The target is LiaR, a bacterial transcriptional regulator, and the sequence used here may cover just one of its domains. The binding site spans helices, strands and loops, and combines nonpolar side chains with exposed backbone and a few charged residues.

The target sequence: MDTRVMIVDDHKMFRDGLRVLINAEPDMEVVGEAVDGREAVEMARRLLPDVVVMDISMPGMNGIEAMRHLIRDRPEVKVIMLSMYSSGPLVQSVIAAGAAGYVLKGSDFAELAAAIRSARGRLGR

The starting binder, a nanobody of 125 residues: QVQLQESGGGLVQAGGSLRLSCAASGHTSSIKVMGWFRQAPGKEREFVGAIIRIGDLTSYADSVKDRFTISRDNAKNTVYLEMNNLKPEDTAVYYCAANNLFIIPLDDEDNYKYWGQGTQVTVSS

A model of the two together, with the target as the first chain:
Amino acid sequence: MDTRVMIVDDHKMFRDGLRVLINAEPDMEVVGEAVDGREAVEMARRLLPDVVVMDISMPGMNGIEAMRHLIRDRPEVKVIMLSMYSSGPLVQSVIAAGAAGYVLKGSDFAELAAAIRSARGRLGR
Amino acid sequence: QVQLQESGGGLVQAGGSLRLSCAASGHTSSIKVMGWFRQAPGKEREFVGAIIRIGDLTSYADSVKDRFTISRDNAKNTVYLEMNNLKPEDTAVYYCAANNLFIIPLDDEDNYKYWGQGTQVTVSS
Repeated sequence: MDTRVMIVDDHKMFRDGLRVLINAEPDMEVVGEAVDGREAVEMARRLLPDVVVMDISMPGMNGIEAMRHLIRDRPEVKVIMLSMYSSGPLVQSVIAAGAAGYVLKGSDFAELAAAIRSARGRLGR
Repeated sequence: QVQLQESGGGLVQAGGSLRLSCAASGHTSSIKVMGWFRQAPGKEREFVGAIIRIGDLTSYADSVKDRFTISRDNAKNTVYLEMNNLKPEDTAVYYCAANNLFIIPLDDEDNYKYWGQGTQVTVSS
């Protein structure tokens, strides 16, 4: 049973790259892609993804705000935040909003894949 | 690929202080979170506190947060647990734990991949 992943990022080339890498994994598939937080919230209501991989820095509704909406709508959804940057205040906000994990965009894809698998193993908890 | 070794346990009088150390070896650059757990005789293992590499943010169980402090020495790959105003109920085996992913919540022992062997702390009245 494949983990159903939604990607949220405003950079097309980055999203395209992640889609290819995620779909190459035997245990996961990309079921949707959104370019901003508002689209992500609307799309998640229809697609009911297991895991949402979401960029923090987006125009309009930012990733942390979008995560709050996603979790309010479906508390079981697992959100992994992606960021180019890390800081104490940012990480604190990510934790407070209920993220399942946090991954730096500059890390190897293996780190993101492992985070998705860890989040999948905790579904229904 | 990561090995953890606790040290600094022992016998101390109530009201006293003790500092535990957790030295990490192996693939230590991958560690994102280090935590402390404890298990008293006849009880389940419980969260004590954790430190996140990003910003050296700390989190503590309510029972210890005014008395215990976690710090990190990045150069030595070592985390410390400074325990002050110790009480008989702090008597336990203290375990160091670590994870190479930033997975939330921090107080869930299932989110930690690597574990030390434990060090005994005994607080006499």

Residues are numbered sequentially along each chain, without an antibody numbering scheme. Every structure and every effect on binding is computed, a judgment of a predicted interface rather than a measurement. Changes are always in the binder, and each trial is compared with the baseline, the best design up to that point.

The first trial is I103→N in CDR3, where isoleucine rests against the target's A115 and S118. Put simply, the change is predicted to make the binder stick less tightly. The variant has no dependable pose, so its contacts cannot be read. Asparagine is similar in size but polar, and this patch of helix probably prefers a hydrocarbon partner.

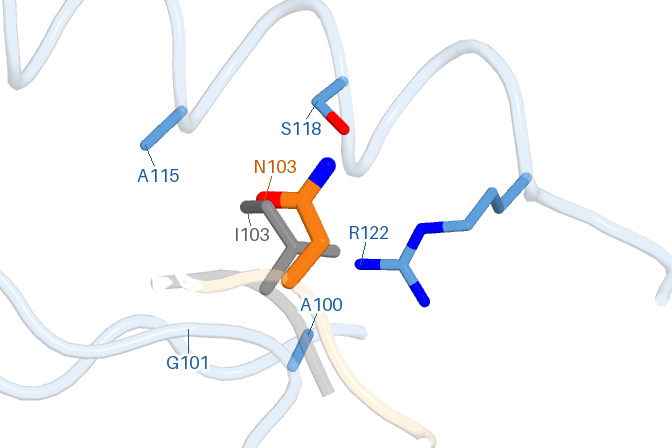
I103→N laid onto the baseline pose near the target's A115 and S118, with the old side chain gray, the new one orange and target residues blue. These views use one predicted model apiece and draw its polar contacts as dashes; some don't hold up in repeat predictions, and the text doesn't count them.

Next door, L101→R replaces a leucine that leans on the target's A114. The predicted consequence is much worse binding, and no reliable pose emerges. Although the target's acidic E111 is nearby, a long, charged side chain seems a poor substitute for a compact nonpolar one against alanine.

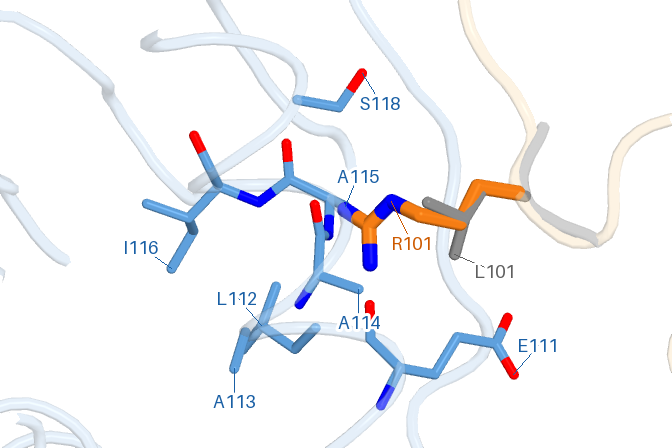
L101→R laid onto the baseline pose beside the target's E111, A114 and A115.

The following trial examines N99→Q, at a CDR3 position with no lasting contact with the target. Predicted binding is enhanced, and Q99 joins the baseline. Glutamine keeps the amide and adds one carbon, but it makes no steady contact either. The contacts leave this gain unexplained, though an effect on the loop's shape is possible.

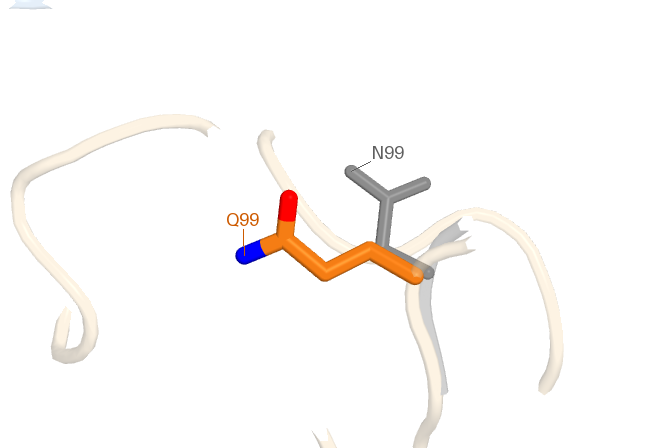
N99→Q, with no target residue close enough to draw.

Then come V33→T, F102→N and I103→L together. V33, in CDR1, has no steady hold on the target. F102 lies against the target's V91, I95 and Y102 and makes a backbone-to-backbone hydrogen bond with that tyrosine, while I103 meets A115 and S118. With these changes, the target is expected to find the binder a tighter partner, and all three are carried forward.

T33 still has no steady contact, and L103 covers the same residues as isoleucine did. N102 gives up the target's V91 and I95, but keeps the packing and backbone bond with Y102 and adds a hydrogen bond from its side chain to that residue's backbone. The binder's I54 also loses touch with the target's S87. An amide suits exposed strand backbone, but the credit cannot be assigned to any one change.

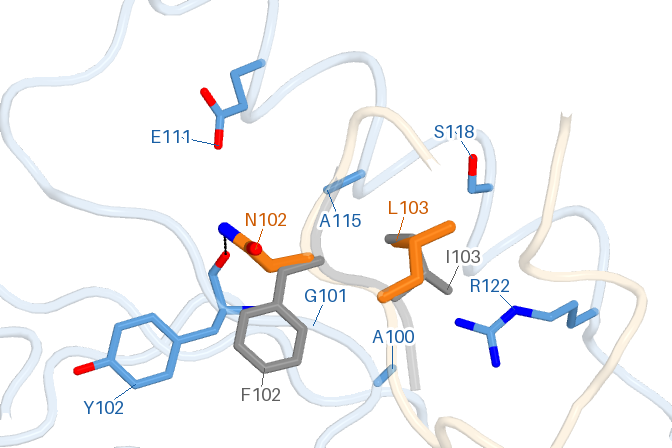
F102→N and I103→L with the target's Y102, A115 and S118.

P105→F alters a CDR3 proline that only grazes the target's A99 and R122. As a result, a great deal of predicted affinity is lost, and the binder cannot be placed with confidence. Proline restricts the backbone and may hold the neighboring I104 in position. A bulky phenyl ring could also simply lack room here.

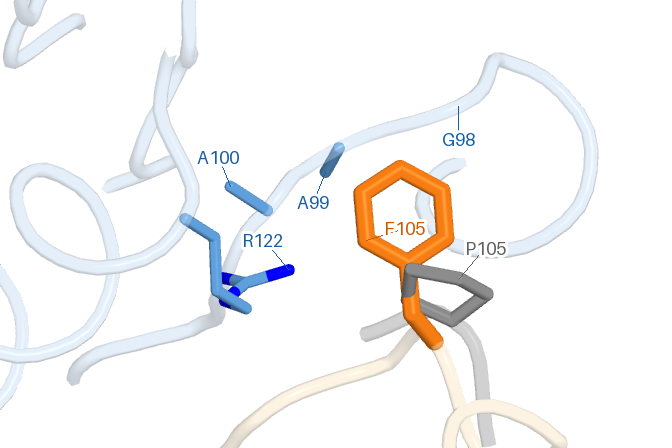
P105→F laid onto the baseline pose near the target's A99 and R122.

In CDR2, L57→D swaps out a leucine that covers the target's G88, V91 and Q92. Were the binder to take this on, the expected result would be weaker binding. Aspartate makes a hydrogen bond to Q92, and the binder's I54 regains the target's S87, but the leucine's packing is gone. A polar bond apparently does not repay the loss of nonpolar cover on this helix.

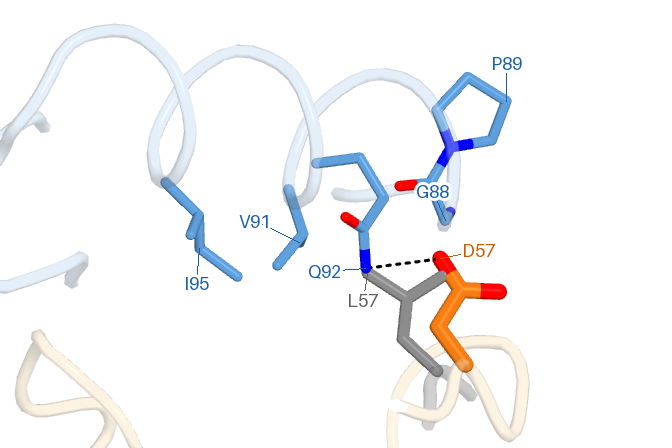
L57→D facing the target's G88, V91 and Q92.

The next trial combines G55→L, L57→F and L106→P. In CDR2, G55 shares a backbone hydrogen bond with the target's S86, and L57 sits on G88, V91 and Q92. In CDR3, L106 just brushes the target's I95. Together, the changes are predicted to make the binder stick far less tightly.

The pose shifts. L55 packs against S86 in place of the hydrogen bond, F57 keeps only V91 and Q92, and P106 has no steady contact. The binder's I54 leaves the target's V91 and Y102, and N102 loses its backbone pairing. New contacts form from the binder's L101, D107 and D108 to the target's E111, R122 and S118, respectively. They seem a poor trade for the original fit, though no single change can be blamed.

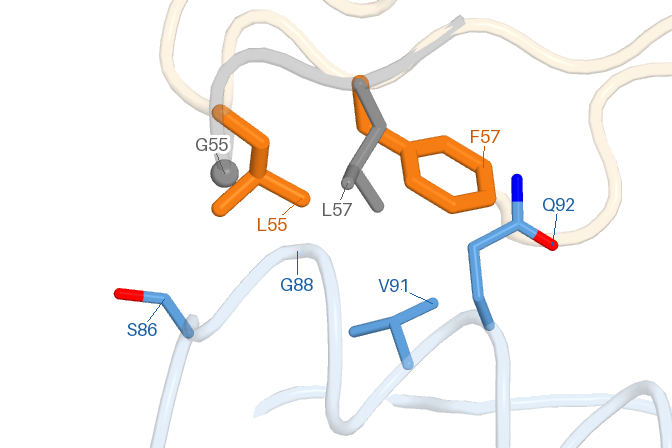
L57→F and G55→L near the target's S86, G88, V91 and Q92, with the old binder laid onto the new pose.

I52→V shortens a CDR2 side chain that barely reaches the target's I95. In the prediction, binding holds about level, and the baseline keeps isoleucine. Valine skims the target's V91 instead. Exchanging one marginal nonpolar contact for another probably matters little.

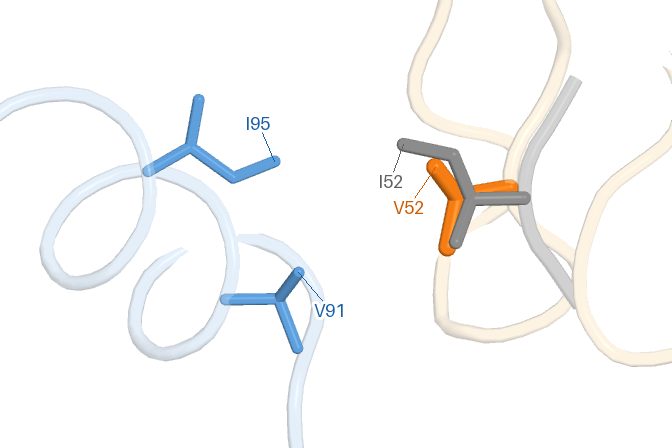
I52→V near the target's V91 and I95.

L101→E, N102→H and D108→I are examined together in CDR3. L101 rests on the target's A114, N102 packs and hydrogen bonds with its Y102, and D108 lightly touches its R122. Predicted binding is greatly diminished, with no trustworthy pose. Glutamate puts a negative charge near the target's E111, histidine may not reproduce asparagine's side-chain bond, and isoleucine removes an acid near an arginine. Any of these could contribute.

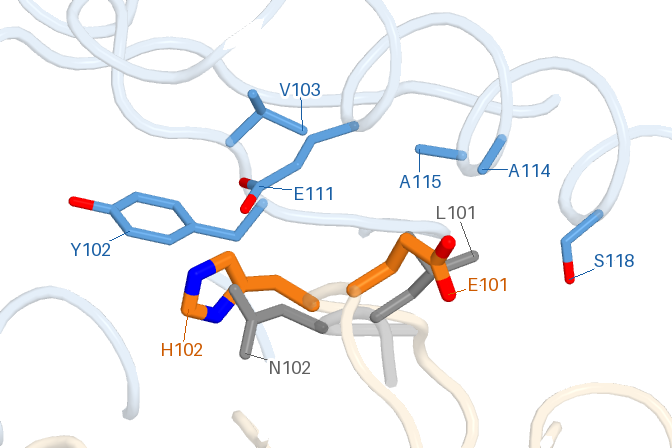
N102→H and L101→E with the target's Y102, E111 and A114.

Another trial brings I54→L, L103→A and I104→V. I54, in CDR2, contacts the target's S86, V91, Y102 and L104, and L103 covers A115 and S118. The binder's I104 nestles among the target's I95, A99, A100 and G101, while its backbone hydrogen bonds to A100 and R122. The target is expected to find this variant a far looser partner, and the pose is uncertain. Trimming adjacent CDR3 side chains plausibly leaves gaps, but that effect cannot be separated from the change at 54.

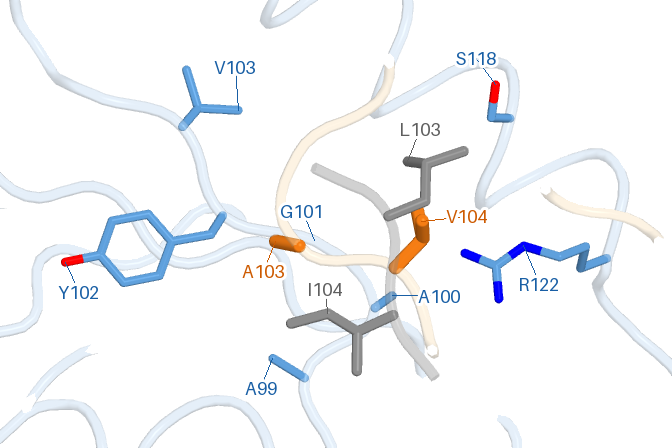
I104→V and L103→A laid onto the baseline pose near the target's A99, A100, G101 and S118.

I54→V shortens the isoleucine that meets the target's S86, V91, Y102 and L104. Predicted affinity is essentially neither gained nor lost, and the baseline stands. Valine keeps S86 and V91 and adds S87, but no longer reaches Y102 or L104. The binder's L101 also picks up the target's E111. A smaller branched side chain appears to be enough here.

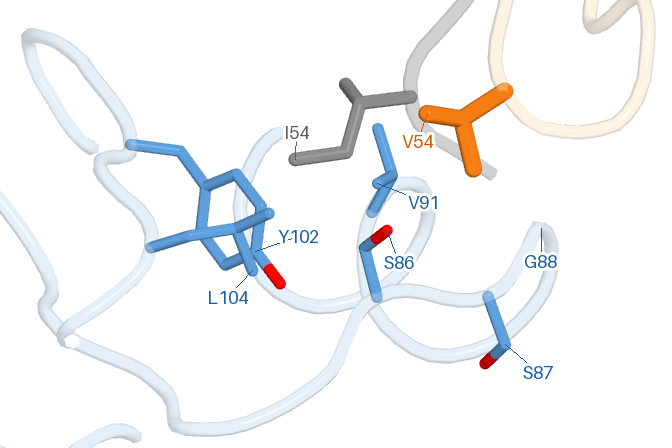
I54→V among the target's S86, S87, V91, Y102 and L104.

In CDR1, K32→V replaces a lysine that forms a salt bridge with the target's E111. Were the binder to adopt it, the modelled result would be a large loss of binding. Valine makes no steady contact, although the binder's I54 gains the target's S87. Short and uncharged, valine cannot pair with the glutamate, which suggests that this salt bridge is an important anchor.

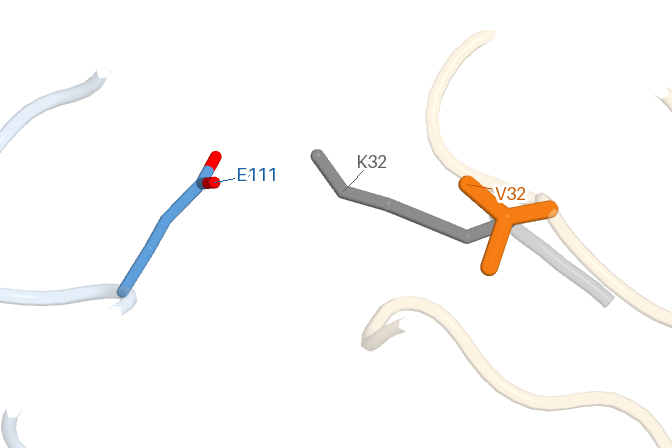
K32→V and the target's E111.

Next are I54→L, I104→K and D108→A. I54 sits on the target's patch around V91 and Y102, I104 fills the hollow between its I95 and G101, and D108 grazes its R122. In short, the set is predicted to make the binder stick much less tightly, and it yields no credible pose. Lysine brings a charge to a nonpolar spot while alanine removes an acid near R122, but this trial cannot apportion the loss.

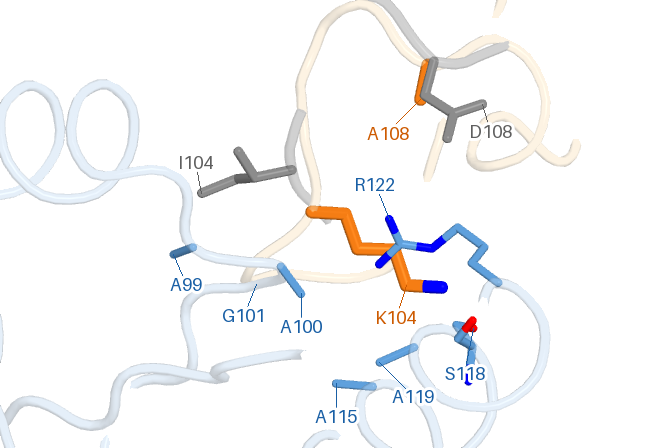
I104→K and D108→A laid onto the baseline pose near the target's A99, A100, G101 and R122.

I104→V now comes alone, taking one carbon from the side chain that touches the target's I95, A99, A100 and G101. Computed binding worsens. Valine keeps the backbone bonds to A100 and R122 but packs only against I95. New contacts from the binder's I54 and L101 to the target's S87 and E111 do not compensate. The hollow seems to need isoleucine's full reach. The loss is smaller than when I54→L and L103→A came too, so that pair probably added to the earlier drop.

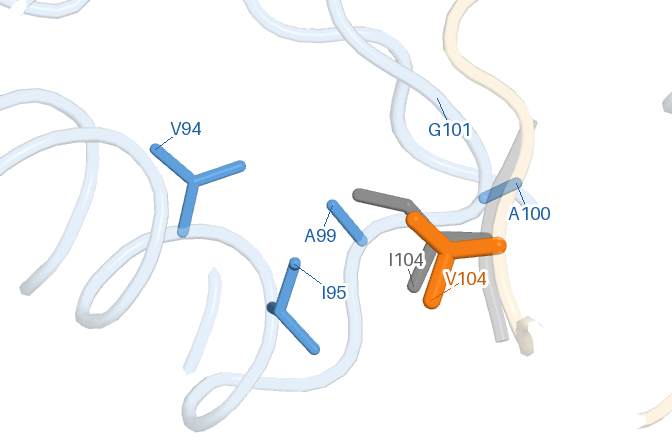
I104→V with the target's I95, A99, A100 and G101.

The next trial examines L101→M, again at the leucine on the target's A114. Predicted binding is diminished. Methionine still packs against A114, so the contacts offer no explanation. Since arginine also fares poorly here, leucine's compact, branched shape may suit the spot better than a long, flexible chain.

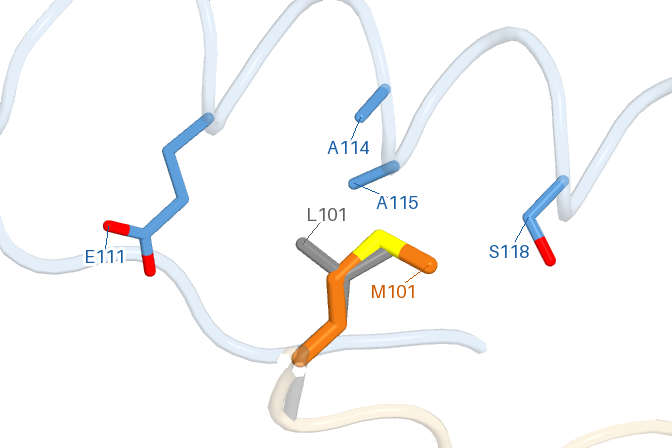
L101→M beside the target's E111, A114 and A115.

I52→L moves the branch point of the CDR2 side chain that brushes the target's I95. With it, the target is expected to find the binder a tighter partner, and L52 enters the baseline. Leucine touches I95 just as lightly, so no new contact accounts for the gain. Isoleucine and valine, which perform alike, both branch next to the backbone, and leucine's more distant branch may let the loop settle better.

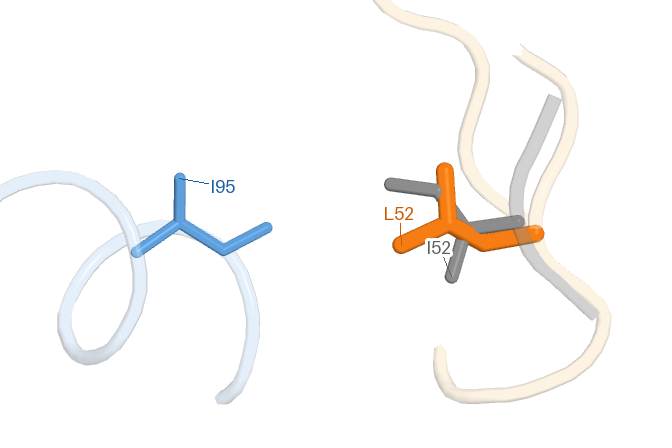
I52→L near the target's I95.

L57→I makes the reverse swap, at the leucine lying over the target's G88, V91 and Q92. Modelled affinity ends up about where it was, and the baseline keeps leucine. Isoleucine covers the same residues. Set beside the aspartate result, this suggests that the position needs nonpolar bulk more than a particular branching pattern.

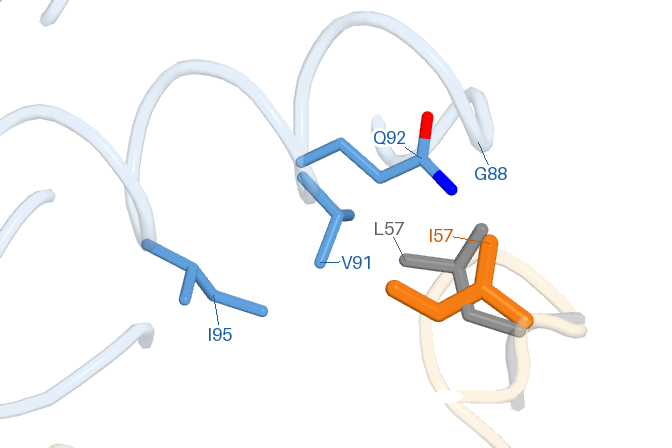
L57→I against the target's G88, V91 and Q92.

I104→K is also tried by itself, replacing the isoleucine enclosed by the target's I95, A99, A100 and G101. The predicted result is a steep loss of binding, with no dependable pose. Burying a positive charge in a nonpolar hollow, close to the target's positive R122, is likely to be costly. This change alone would be enough to explain the large drop in the earlier combination that contained it.

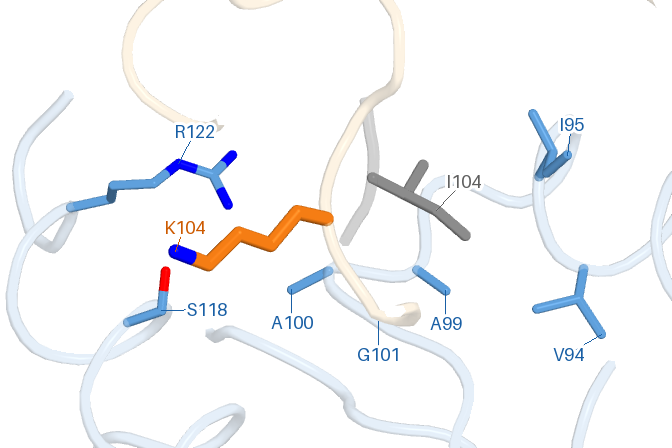
I104→K laid onto the baseline pose among the target's I95, A99, A100, G101 and R122.

The best design overall carries V33→T, I52→L, N99→Q, F102→N and I103→L. It is predicted to bind far better than the starting nanobody, and its interface is modelled with confidence.

Its sequence: QVQLQESGGGLVQAGGSLRLSCAASGHTSSIKTMGWFRQAPGKEREFVGAILRIGDLTSYADSVKDRFTISRDNAKNTVYLEMNNLKPEDTAVYYCAAQNLNLIPLDDEDNYKYWGQGTQVTVSS

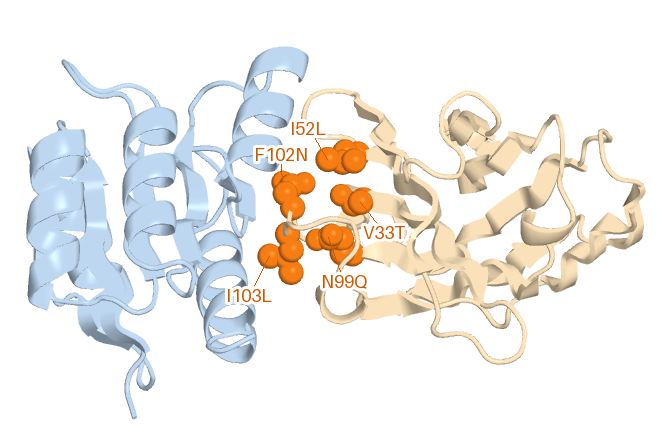
The whole final complex, with the target pale blue, the binder pale orange and the side chains that differ from the start as orange spheres.

For this target, the predictions favor a CDR3 that pairs with exposed backbone while covering the nonpolar surface around it. The binder's I104 fills the hollow at the target's I95, A99, A100 and G101, and leucines at 101 and 103 lie on the helix bearing A114, A115 and S118. Between them, N102 hydrogen bonds to the backbone of the target's Y102, though its contribution is never isolated. In CDR2, branched nonpolar residues at 54 and 57 cover the area around the target's V91, and G55 bonds to the backbone of S86.

Around this core, the predictions favor complementary charges, most clearly the binder's K32 against the target's E111. In the final model, D108 and D110 also form salt bridges with the target's R122 and R125, and N111 hydrogen bonds to R122. L52 and Q99 are preferred despite little or no direct contact. The changes to avoid are charged or polar side chains at 57, 101, 103 and 104, methionine at 101, a shorter side chain at 104, a bulky ring in place of P105, and removal of the lysine at 32.